# A nanobody at the surface of TsaE

The target is the tRNA threonylcarbamoyladenosine biosynthesis protein TsaE from Chloroflexota.

Target sequence: MPILDSRTLEFFSRSAEQTRRLGMRLGSLLEKGDVVWLQGDLGSGKTTLVQGIAQGWGSLDPVTSPTFVIVNMYRRPDQVNLYHLDAYRLQDATEAEDLDMELMLEQGALVVEWPERIAAALPEAYLKINMRWIADEQRGLVLLPQGERYDALIADFRRRVLGG

Starting nanobody, numbered sequentially rather than by an antibody scheme: ELQLVESGGGLVQAGGSLTVSCAASGFTVGSYDMGWSRQAPGKERELVAYIFPSGSTNYEDTVKGRFTISRDNAKNTLYLQMNSLKPEDTAMYYCARSIDDDIGLLYWGQGTQVTVSG

All structures and binding effects here are computed, not measured.

## CDR3 and the neighbouring loops

Q: Is Y50N/D100S/I103F expected to increase the binder's affinity for the target?

A: No; a decrease is expected, and the starting design remains the current lead. In that design, binder I103 nestles against target F11, R21, L22 and R25, binder Y50 rests on target R14, and binder D100 grazes target R25. The mutant cannot be placed reliably on the target. Phenylalanine may be too bulky at 103, but no single substitution can be blamed.

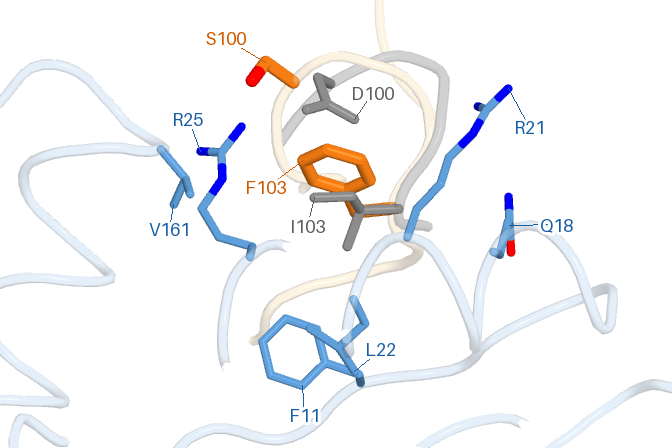
I103F and D100S near target F11, R21, L22 and R25, with old side chains in gray, new ones in orange and target residues in blue. The close-ups each come from a single predicted structure, whose polar contacts are dashed; some don't hold up in repeat predictions, and the text doesn't count them.

Q: Does the R97G/I103L/Y107F mutant gain or lose affinity compared with the current lead?

A: It is predicted to lose affinity. Binder L103 keeps the isoleucine's partners and adds target F157 and V161, while binder F107 trades target R158 for P2 and I3. Glycine at 97 gives up a faint touch on target V161 and L162. These contacts do not explain the loss, though glycine might loosen the base of CDR3.

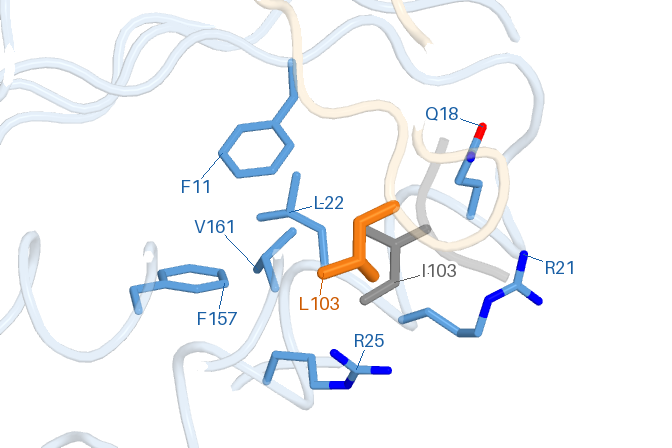
I103L among target F11, R21, L22, R25, F157 and V161.

Q: Does D33F/S98D/I99T make this binder stickier?

A: No, it is predicted to be less sticky. In the current lead, binder D33 forms a salt bridge with target R14, binder I99 leans on target V161, and binder S98 has no lasting partner. The mutant yields no trustworthy pose. Losing the charge pair and adding polarity near a hydrophobic patch could both contribute.

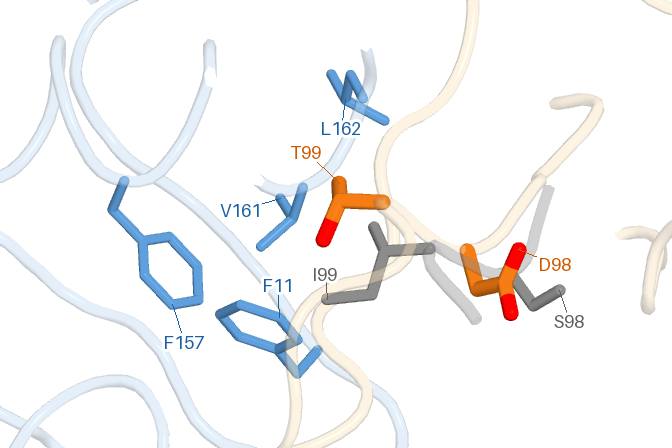
I99T and S98D laid onto the earlier design's pose, near target F11, F157, V161 and L162.

## CDR2 and CDR1

Q: So if I introduce F52Y, does binding go down?

A: No, predicted binding holds steady, and the substitution is not kept. Either ring at this CDR2 position only brushes target R14, so the added hydroxyl seems to offer little. The pose shifts, with some contacts gained elsewhere and others lost.

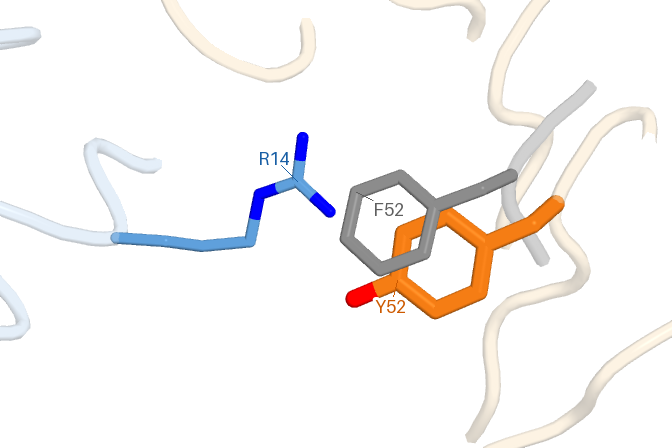
F52Y beside target R14.

Q: Were the binder to carry T57I, how would it fare?

A: It is predicted to be on par with the current lead, which stays in place. Neither threonine nor isoleucine at this CDR2 position keeps contact with the target, which probably explains the indifference.

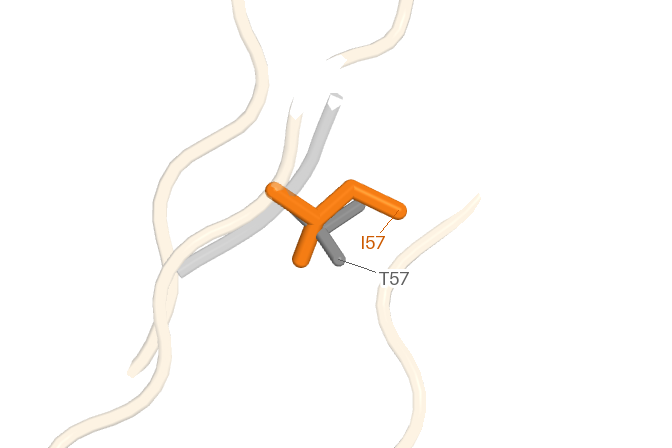
T57I, with the old binder laid onto the new pose and no target residue close enough to draw.

Q: Might V29S/D33F/I99D be expected to bind more poorly?

A: Yes, far poorer binding is expected, and no dependable pose emerges. Binder V29 has no stable target contact to lose. However, D33F removes the charge that pairs with target R14, and I99D puts a carboxylate where isoleucine meets the nonpolar target V161. Either could be costly, but this mutant does not separate them.

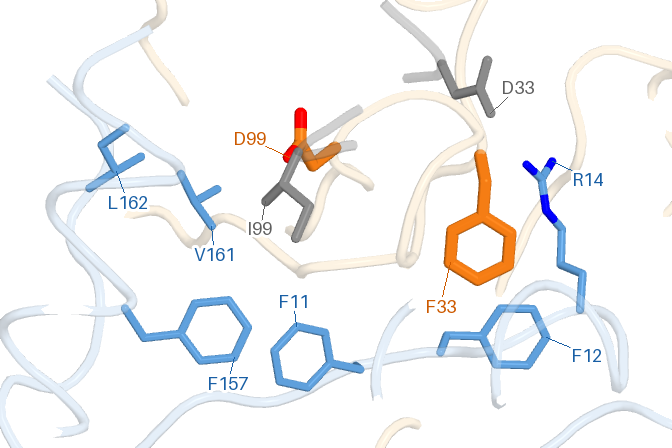
I99D and D33F with target F12, R14, V161 and L162.

## CDR3 along the target's strand and helices

Q: Is L105Y expected to increase affinity?

A: No; a decrease is expected. Binder residue 105 keeps its backbone hydrogen bond with target F12, and the tyrosine also reaches target R14. The contacts alone do not account for the decline. Perhaps the larger ring fits less comfortably beside the paired backbones.

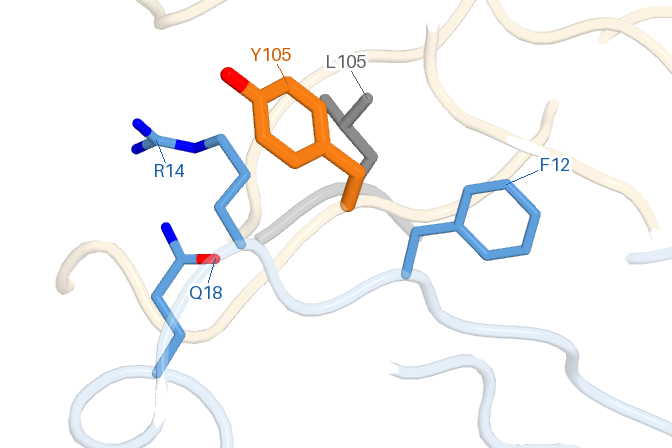
L105Y near target F12, R14 and Q18.

Q: Does Y107F alone gain or lose affinity compared with the current lead?

A: Neither; predicted affinity is conserved, and the current lead keeps its tyrosine. Binder Y107 lies against target R158 and L162. In a shifted pose, the phenylalanine instead meets target F12 and makes a backbone hydrogen bond with target E10. Binder I103 meanwhile loses target F11, so gains and losses may cancel.

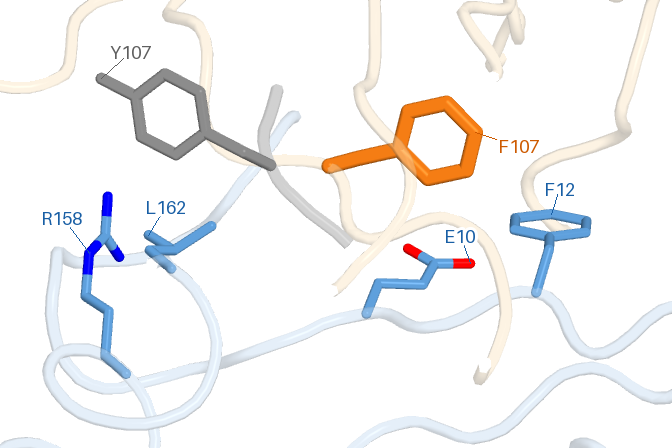
Y107F with target E10, F12, R158 and L162.

Q: Does F52L/I103V/L106I make the binder stickier?

A: No, it is modelled as about equally sticky and is not carried forward. The smaller binder V103 holds target R21 and L22 but lets go of F11 and R25. Binder I106 keeps target F11 and exchanges L9 for L162, while binder L52 only skims target R14. The pose shifts, apparently accommodating this set of hydrophobic swaps.

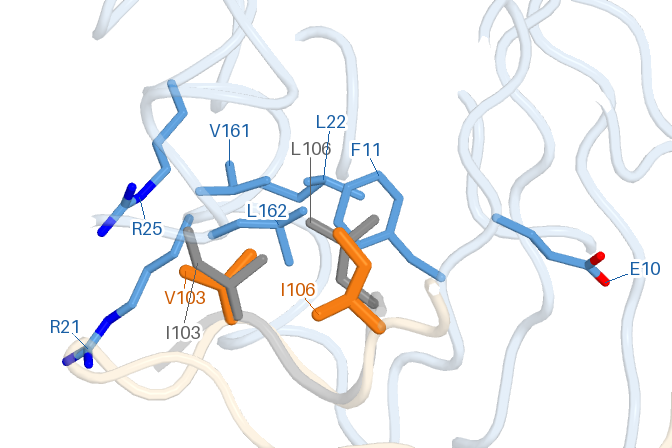
I103V and L106I near target F11, R21, L22, R25 and L162.

Q: So if I introduce I103V/L105T/Y107F, does binding go down?

A: Yes, predicted binding drops sharply, and the binder's placement becomes uncertain. I103V and Y107F each appear in a tolerated mutant, so suspicion falls on L105T. A small, polar, branched side chain may suit this position poorly, where the binder's backbone pairs with target F12. The combination could also be responsible.

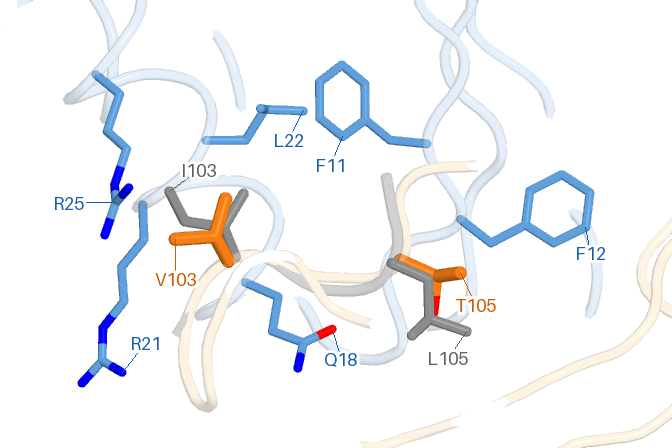
I103V and L105T near target F11, F12, R21 and L22.

Q: Were the binder to carry D100N, how would it fare?

A: It is predicted to fare worse than the current lead. Binder D100 is only just in reach of target R25, whereas the asparagine, in a shifted pose, touches target V161 and hydrogen bonds to its backbone. Binder I103 loses target F11, and binder W108 loses target E10. Those losses also occur in tolerated mutants, so removing a negative charge near the target's arginines may matter more.

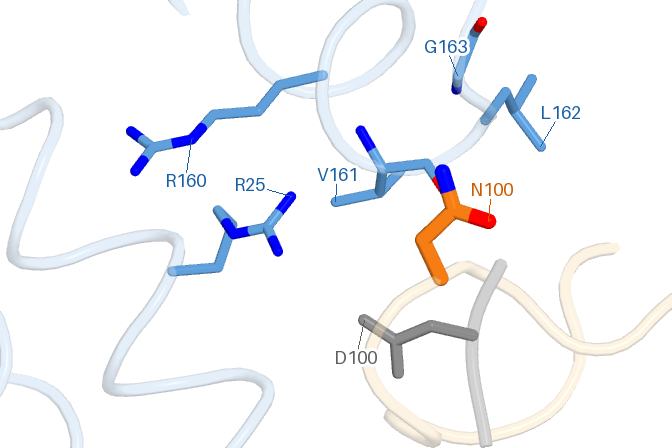
D100N with target R25, R160, V161 and L162.

## The loops around target F12 and R14

Q: Might T57I/N58L/I99V be expected to bind more poorly?

A: No; it is expected to bind better, and it becomes the current lead. Binder N58 has no steady partner, but leucine there settles against target F12, I134 and Q138. Binder residue 99 moves from target V161 to L162, binder F52 closes on target R14, and binder I57 stays out of contact. New hydrophobic burial at 58 is a plausible cause, although N58L is not tested alone.

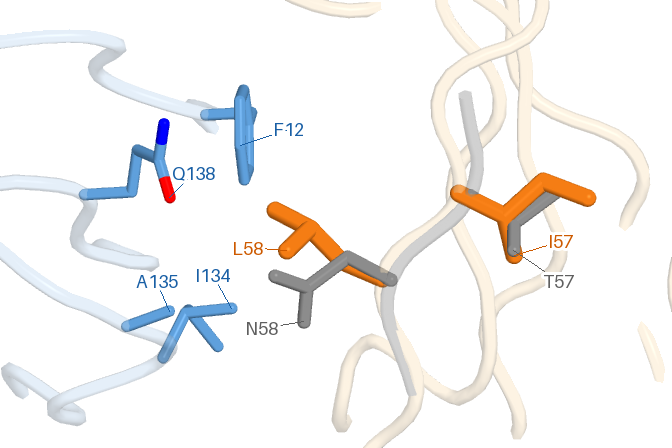
N58L and T57I near target F12, I134 and Q138, with the old binder laid onto the new pose.

Q: Is adding S54D expected to increase affinity?

A: No; no change is expected, and the current lead keeps its serine. Neither side chain engages the target, so the new charge presumably finds nothing to pair with.

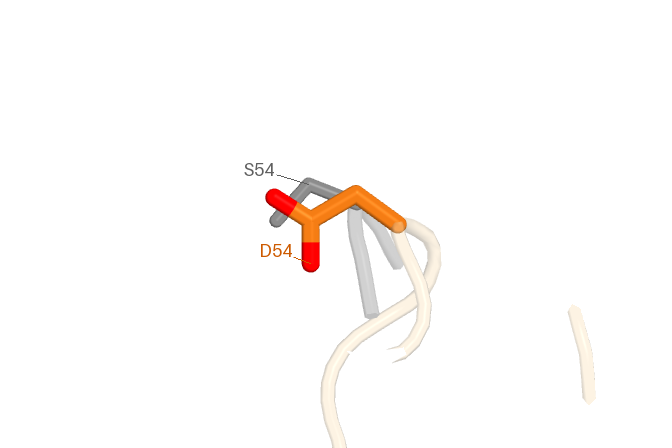
S54D, with no target residue close enough to draw.

Q: Does the S98L mutant gain or lose affinity compared with the current lead?

A: It gains a great deal of predicted affinity and becomes the current lead. Binder S98 has no lasting target contact, and leucine merely brushes target R14. Elsewhere, binder D100 comes to rest on target V161, while binder V99 and D102 lose their packing against target L162 and R21, respectively. These contacts do not explain so large a gain. Leucine may help hold CDR3 in a favorable shape.

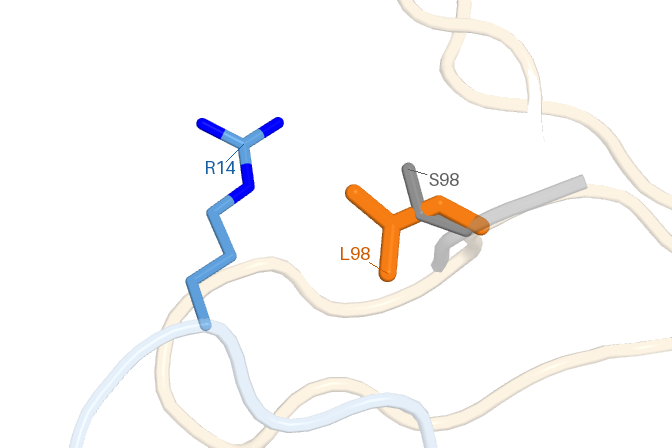
S98L beside target R14.

Q: Does L58D make the binder stickier?

A: No, it is predicted to be far less sticky, so leucine stays. Binder L58 covers the ring of target F12, and aspartate gives that up for a hydrogen bond to target Q138. One polar bond seems poor compensation for losing hydrophobic contact and bringing a charge near a nonpolar surface.

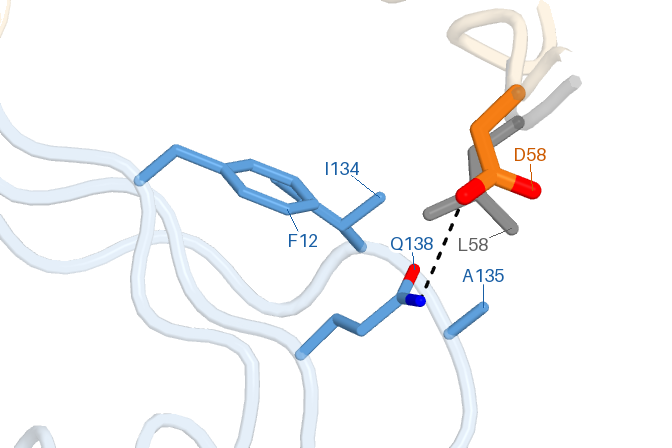
L58D near target F12, I134 and Q138.

Q: So if I introduce D33F alone, does binding go down?

A: Yes, predicted binding falls steeply, and the aspartate is retained. Binder F33 finds target F12, but the salt bridge to target R14 disappears and binder Y50 loses its own contact with target F12. This suggests that the charge pair is worth more than an extra ring, consistent with both earlier mutants containing D33F.

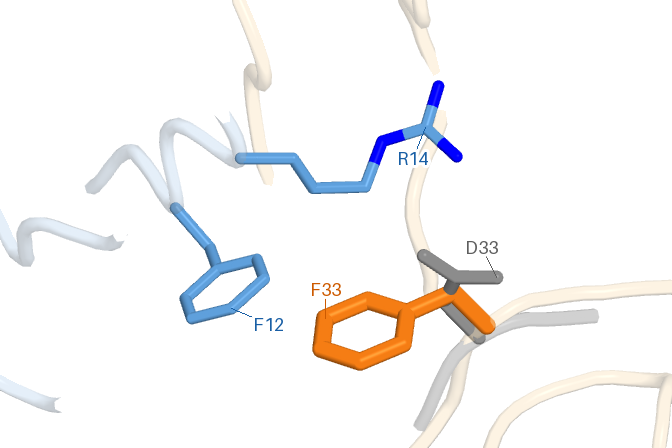
D33F beside target F12 and R14.

## The whole interface

The best design carries T57I/N58L/S98L/I99V. It is predicted to bind far better than the starting nanobody, and its interface is modelled with confidence.

Final sequence: ELQLVESGGGLVQAGGSLTVSCAASGFTVGSYDMGWSRQAPGKERELVAYIFPSGSILYEDTVKGRFTISRDNAKNTLYLQMNSLKPEDTAMYYCARLVDDDIGLLYWGQGTQVTVSG

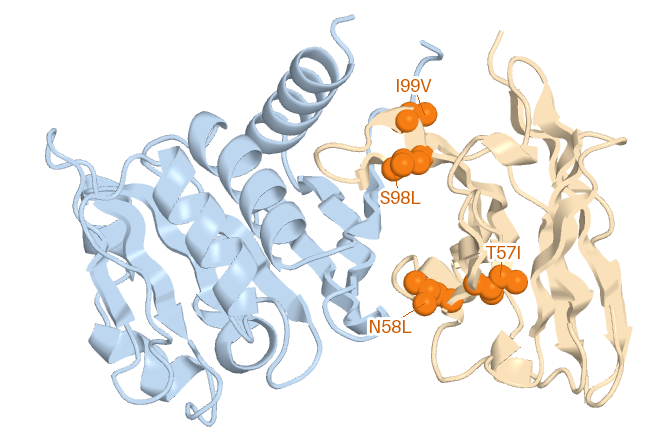
The final complex, with the target in pale blue, the binder in pale orange and side chains that differ from the start as orange spheres.

The predictions favor a binder that pairs an acidic side chain at 33 with target R14 and surrounds target F12 with hydrophobic ones, here binder L47, Y50, F52 and L58. They also strongly favor leucine over serine at binder position 98, despite its scant contact with the target.

CDR3 carries much of the remaining interface. In the final model, binder G104 and L106 make backbone hydrogen bonds with target F12 and E10, respectively. Binder I103 and L105 cover the patch formed by target F11, L22, V161 and L162, and medium-sized aliphatic side chains appear to suit both positions. Binder D102 forms salt bridges with target R21 and R25, and aspartate is preferred to asparagine at binder position 100.

The predictions argue against phenylalanine at binder position 33, aspartate at 58 and tyrosine at 105. Polar substitutions at 99 and 105 also look unfavorable, though they appear only in combinations. Extra contacts alone are a poor guide, since several mutants add them and still lose predicted affinity.